User: The target is bacterial ferrous iron transport protein A: MRNLTHGKLNTEYIIKAVETNDKELKEFLFTLGCYEGETVTIISILAENYVIAVKDARYSIDKDLAEVISI

The starting binder is a nanobody, numbered sequentially along its chain: QVQLVESGGGSVQAGGSLRLSCAASGSVSKIKNMAWFRQAPGKGREGVAVINSNTYYADAVKGRFTISQDNAKNTLYLQMNSLKPEDTAMYYCAAARAEFDPYRVYNPELYQYWGQGTQVTVSS

All structures here are computed, as is every verdict on whether a mutation strengthens, weakens or preserves binding.

Does Y103N compromise binding relative to the starting sequence?

Reply: No, it is predicted to match it. Neither Tyr nor Asn at this CDR3 position makes steady contact with the target, which probably explains the tolerance. The starting sequence remains the parent.

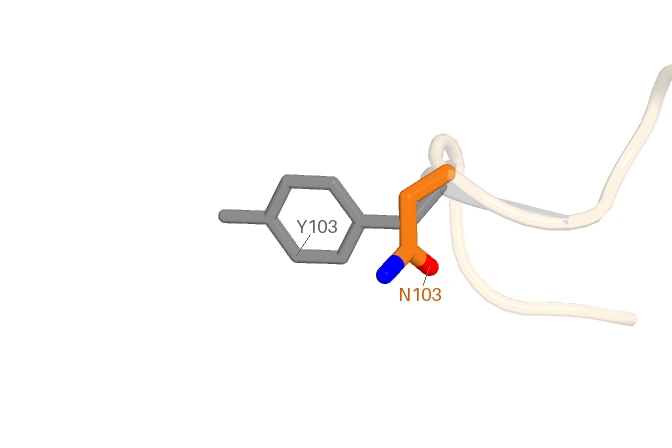
Y103N, with no target residue close enough to draw; close-ups show old side chains in gray, new ones in orange and target residues in blue. Only one of the repeated predictions is pictured each time, with dashes for its possible hydrogen bonds; the text counts only contacts that most of the models share.

User: Is it correct to say that the L110S variant outperforms the parent sequence?

Reply: No, it is predicted to underperform badly, and is dropped. Leu110 in CDR3 only grazes the target's Phe28, Thr31 and Leu32, yet with serine no reliable complex emerges. A small polar residue may be unable to cover that largely hydrophobic patch or support the loop.

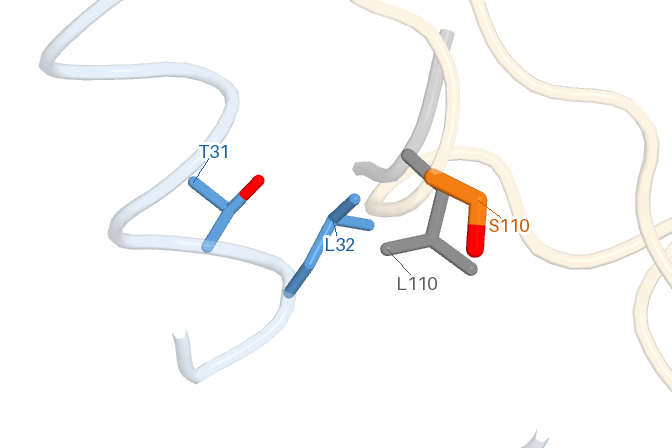
L110S beside the target's Thr31 and Leu32.

User: Assess whether the variant with R97V and D101E is likely to gain or lose affinity.

Reply: It is likely to lose a great deal, so the parent stays. In CDR3, Arg97 forms a salt bridge with the target's Asp62 and rests against Leu65, while Asp101 hydrogen-bonds to the backbone of the target's Arg58. The variant has no dependable binding mode. Valine cannot form that salt bridge, but the mutations' effects are not separated here.

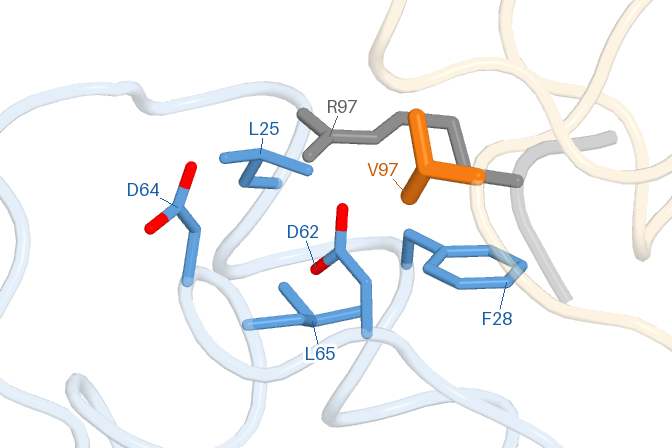
R97V near the target's Leu25, Phe28, Asp62, Asp64 and Leu65.

User: Can you tell me whether I31L improves or worsens binding?

Reply: It improves predicted binding and joins the parent sequence. Neither side chain at this CDR1 position touches the target steadily, so contacts do not explain the gain.

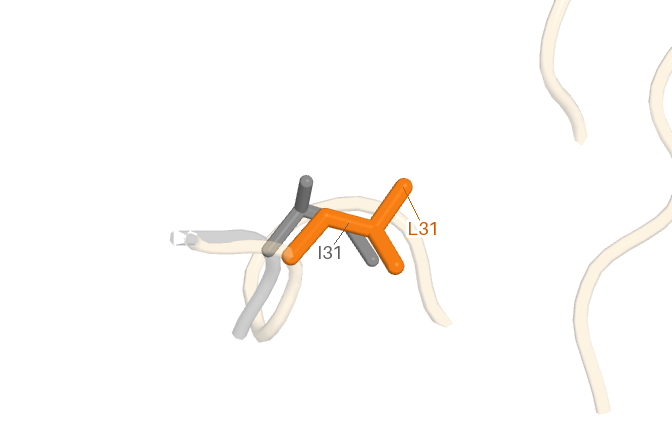
I31L, with no target residue within drawing range.

User: Does combining N52Q and E99R compromise binding?

Reply: No, it is a predicted improvement, and both mutations carry forward. Position 52 in CDR2 has no steady target contact before or after. In CDR3, Arg99 keeps glutamate's backbone-to-backbone hydrogen bond with the target's Ser60 and now also packs against that residue. The binder's Asp101 gains a backbone-to-backbone bond with the target's Arg58, while its Lys32 releases the target's Asn49 and Ile61. Closer pairing with the target's strand may help, though neither mutation can be credited alone.

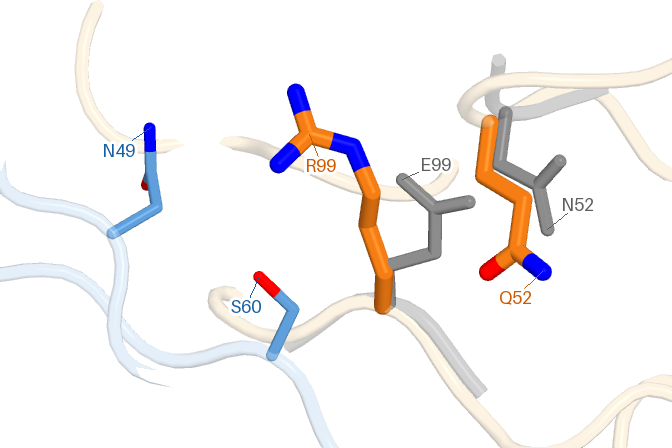
E99R and N52Q, with the target's Asn49 and Ser60.

User: Would it be correct to say that R104N outperforms the parent?

Reply: No, predicted performance is on par, and Arg104 stays. This CDR3 arginine packs against the target's Ala57, whereas asparagine only brushes Ala57 and Tyr59. A long, charged side chain seems dispensable here.

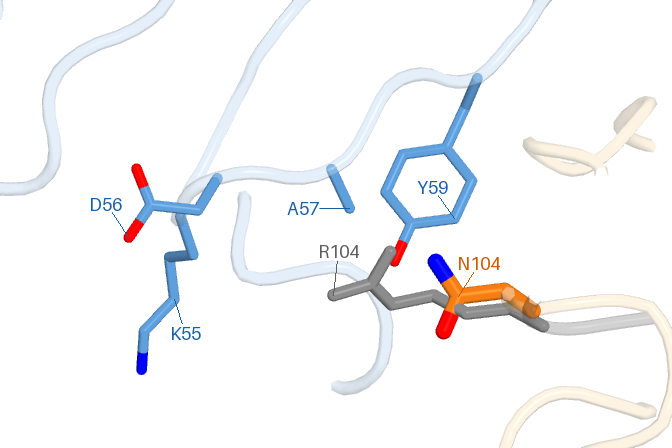
R104N near the target's Lys55, Asp56, Ala57 and Tyr59.

User: Assess whether D101L with Y113N is likely to gain or lose affinity.

Reply: A large loss is likely, and both are discarded. The binder's Asp101 pairs backbones with the target's Arg58 and packs against it, while Tyr113 in CDR3 lightly touches the target's Glu24. The variant cannot be placed with confidence. Leucine may be a poor neighbor for a charged arginine, but losing the tyrosine could matter too.

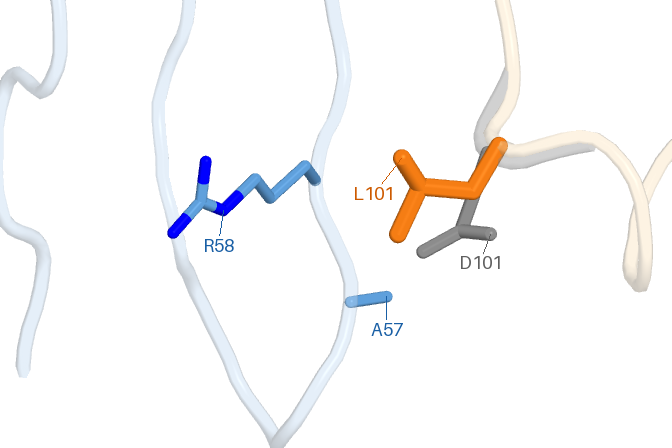
D101L laid onto the parent's pose, beside the target's Ala57 and Arg58.

User: Can you tell me whether Q112F improves or worsens binding?

Reply: It worsens predicted binding, so Gln112 stays. This CDR3 glutamine lies against the target's helical Phe28, and phenylalanine reaches Glu24 and Glu27 as well. The binder's Arg97, Arg104 and Leu110 also gain contacts, but its Asp101 loses the backbone pairing with the target's Arg58. The ring may shift the loop, trading strand pairing for less useful contacts.

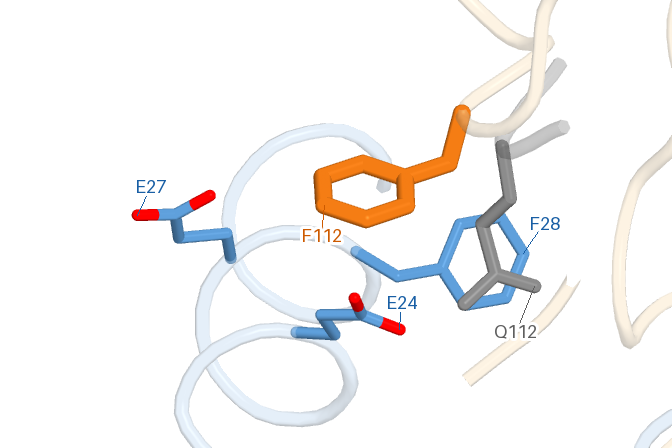
Q112F with the target's Glu24, Glu27 and Phe28.

User: Do A98V and R104H together compromise binding?

Reply: Yes, severely in the prediction, and neither is kept. Ala98 in CDR3 sits against the target's Phe28. Valine also reaches Leu32 and Ile61, but the binder's Ala96 loses its own contact with Phe28. His104 touches the target's Ala57 just as arginine does. Crowding at position 98 is plausible, though the pair does not isolate it.

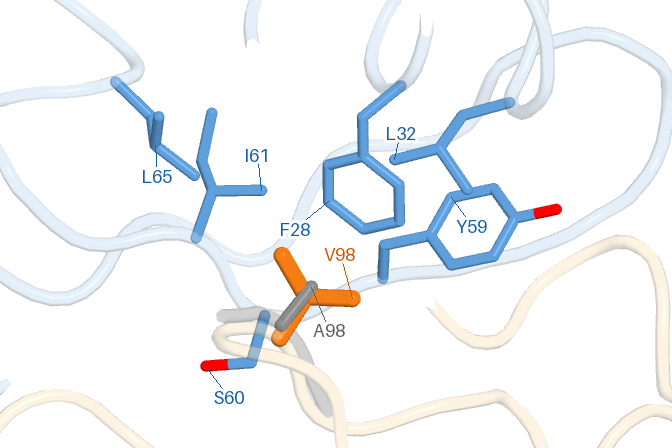
A98V among the target's Phe28, Leu32, Tyr59, Ser60, Ile61 and Leu65.

User: Is it correct that D101E alone outperforms the parent?

Reply: No, the two are predicted to be level, and Asp101 is retained. Glutamate still packs against the target's Arg58 and hydrogen-bonds to its backbone, although the backbone-to-backbone pairing goes. The binder's Lys32 regains its bond to the target's Asn49. Either acid seems suitable, which points to R97V as the likelier problem in the earlier pair, albeit on a different parent.

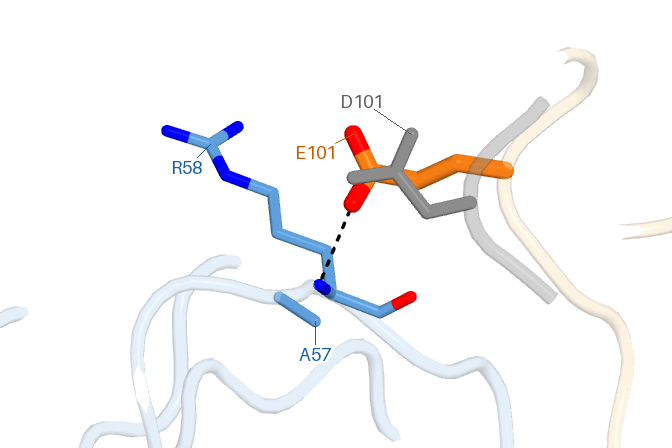
D101E beside the target's Ala57 and Arg58.

User: Assess whether R99W with Q112V is likely to gain or lose affinity.

Reply: It is likely to lose heavily, leaving the parent unchanged. The binder's Arg99 pairs with the target's Ser60, and its Gln112 rests on the target's Phe28. With both replaced, no convincing pose is found. Bulky tryptophan could disturb the strand contact, or short, branched valine the helix contact.

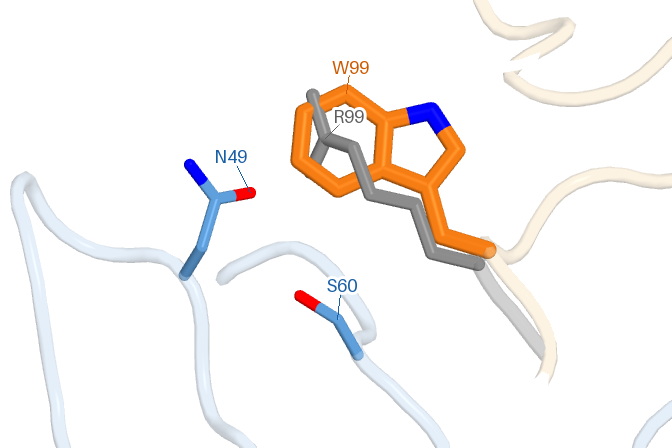
R99W near the target's Asn49 and Ser60.

User: Can you tell me whether Q112R improves or worsens binding?

Reply: It greatly worsens predicted binding and is set aside. Arginine keeps glutamine's contact with the target's Phe28, packs against Glu27 and hydrogen-bonds to that residue's backbone. The binder's Gln1 also bonds to the target's Asp22, but its Ala96 comes off Phe28. As with phenylalanine, a larger residue here seems to add contacts at the expense of the loop's fit.

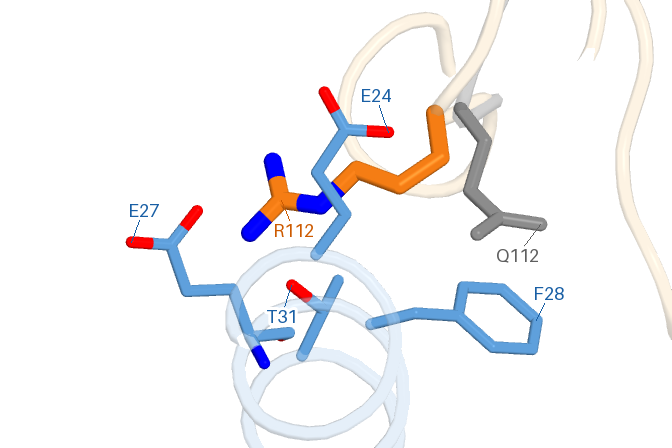
Q112R with the target's Glu24, Glu27, Phe28 and Thr31.

User: Does A98L compromise binding?

Reply: Yes, the predicted loss is large, so Ala98 stays. Alanine fits against the target's Phe28, whereas leucine yields no trustworthy complex. Together with the valine variant, this suggests that the site, although hydrophobic, has room for little more than a methyl group.

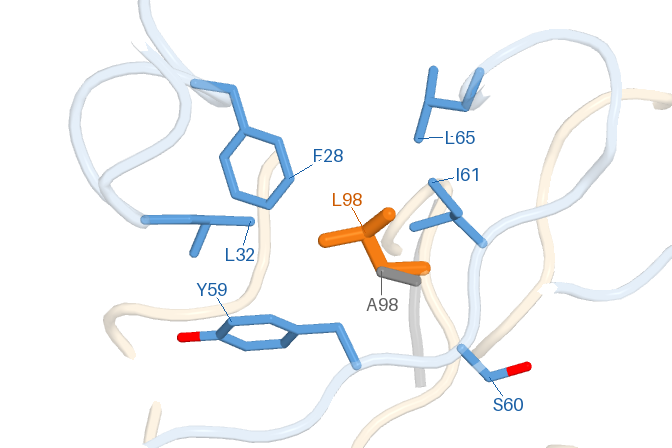
A98L among the target's Phe28, Leu32, Tyr59, Ser60, Ile61 and Leu65.

User: Is it correct to say that R104K outperforms the parent?

Reply: Correct, it is predicted to do so, and becomes the new parent sequence. Lysine keeps arginine's contact with the target's Ala57. The binder's Asp101 now packs on Ala57 too, and its Leu110 settles against the target's Thr31. The charge is unchanged and asparagine is tolerated, so the gain may come from a slim, flexible side chain letting the loop seat better.

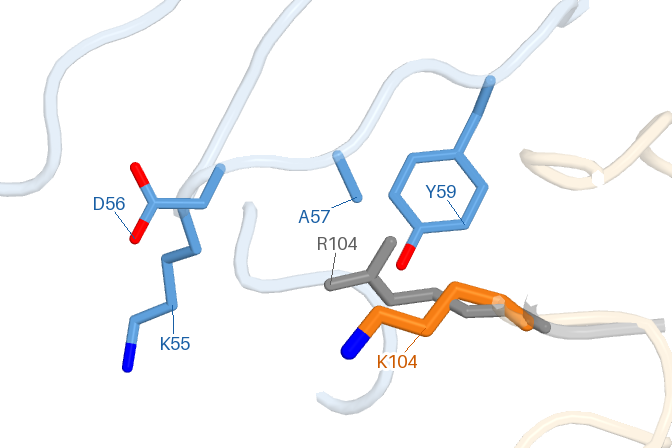
R104K near the target's Lys55, Asp56, Ala57 and Tyr59.

User: Assess whether the L110Y variant is likely to gain or lose affinity.

Reply: A steep loss is likely, and Leu110 remains. Tyrosine extends leucine's contact with the target's Thr31 to Leu32, and the binder's Lys32 picks up the target's Asn49, Ser60 and Ile61. However, the binder's Asp101 and Lys104 both leave Ala57, and the backbone pairing with Arg58 breaks. The ring may lever CDR3 off that strand. With serine also faring poorly, a medium-sized hydrophobic residue seems to fit best.

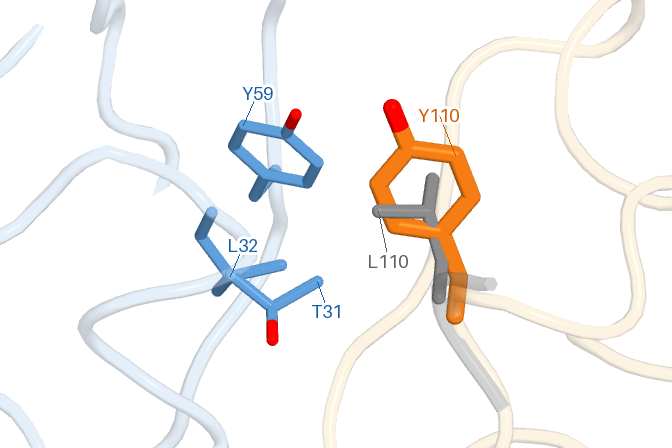
L110Y with the target's Thr31, Leu32 and Tyr59.

User: Can you tell me whether R97K with L110F improves or worsens binding?

Reply: The pair makes predicted binding much worse and is not adopted. In this parent, Arg97 only skims the target's Leu25, Phe28, Asp62, Asp64 and Leu65, while Leu110 rests on the target's Thr31. The variant's placement is too uncertain to read contacts from. Phenylalanine may crowd the site like tyrosine, but lysine's share is unknown.

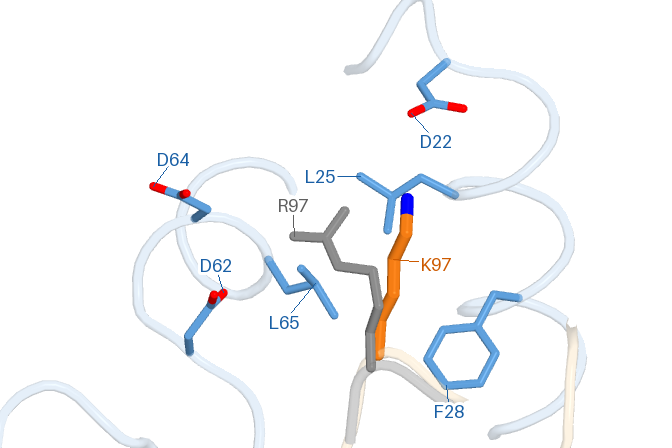
R97K near the target's Asp22, Leu25, Phe28, Asp62, Asp64 and Leu65.

User: Does R99G compromise binding?

Reply: Yes, it is predicted to, so Arg99 is kept. Glycine preserves the backbone bond to the target's Ser60 but loses the packing against it. The binder's Phe100, Asp101 and Leu110 lose contact with the target's Phe28, Ala57 and Thr31, respectively, despite new contacts from the binder's Lys32. Glycine's flexibility may loosen the whole loop.

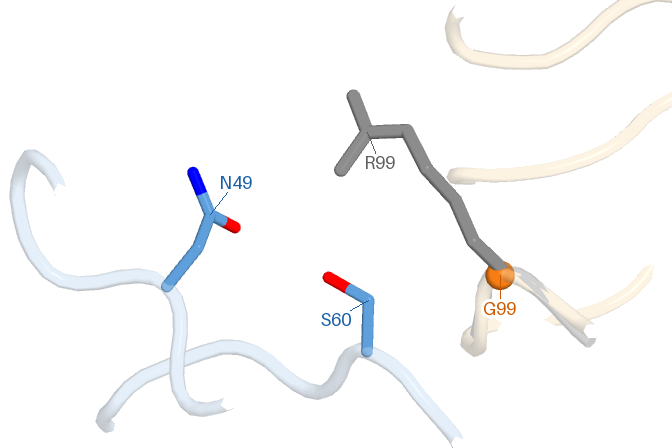
R99G beside the target's Asn49 and Ser60.

User: Is it correct to say that R97N outperforms the parent?

Reply: No, it falls far short in the prediction and is dropped. Asparagine lightly touches the target's Phe28, Ser60 and Leu65, but no longer reaches Asp62 or Asp64. The binder's Tyr113 loses its hydrogen bond and packing with the target's Glu24, while the binder's Lys32 again gains contacts. Arginine's reach and charge near the aspartates may matter more than its light contacts suggest.

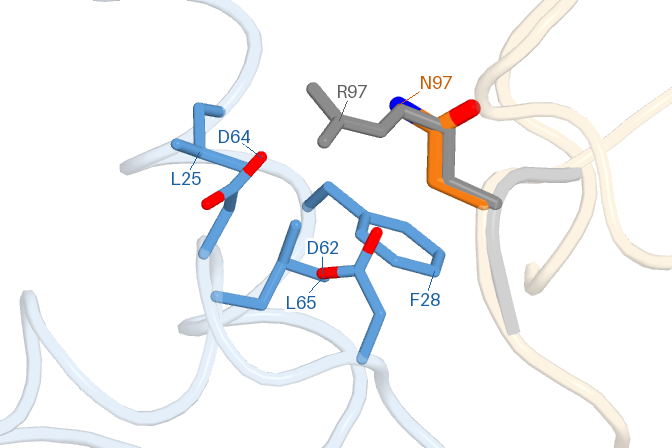
R97N near the target's Leu25, Phe28, Asp62, Asp64 and Leu65.

User: Which design is best overall, and what does this target want from a binder?

Reply: The best carries I31L, N52Q, E99R and R104K. It is predicted to bind far better than the starting sequence, with a confidently modelled interface: QVQLVESGGGSVQAGGSLRLSCAASGSVSKLKNMAWFRQAPGKGREGVAVIQSNTYYADAVKGRFTISQDNAKNTLYLQMNSLKPEDTAMYYCAAARARFDPYKVYNPELYQYWGQGTQVTVSS

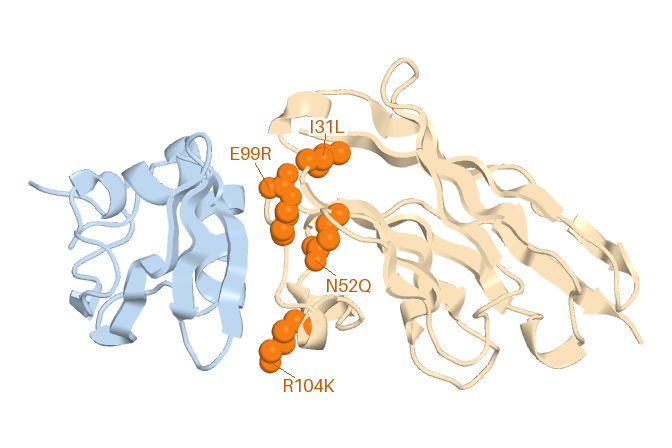
The final complex, with the target in pale blue, the binder in pale orange and side chains that differ from the start as orange spheres.

The predictions favor a CDR3 that pairs with the target's strand while covering its Phe28. Along the strand, the binder's Arg99 bonds to Ser60, Phe100 packs on Tyr59, an acid at 101 engages Arg58, and Lys104 touches Ala57. The binder's Ala96, Ala98, Phe100 and Gln112 surround Phe28, with Leu110 on the target's Thr31. At the edges, the binder's Tyr113 hydrogen-bonds to the target's Glu24, and Lys30 in CDR1 forms a salt bridge with the target's Asp64.

The favored side chains are arginine at 97 and 99, tiny alanine at 98, lysine at 104, a medium aliphatic residue at 110 and glutamine at 112, while 103 tolerates asparagine. The predictions argue against extra bulk at 98, 110 or 112, and against shrinking 97, 99 or 110 to small polar residues or glycine. Added contacts tend not to pay when they displace CDR3 from the strand or from Phe28.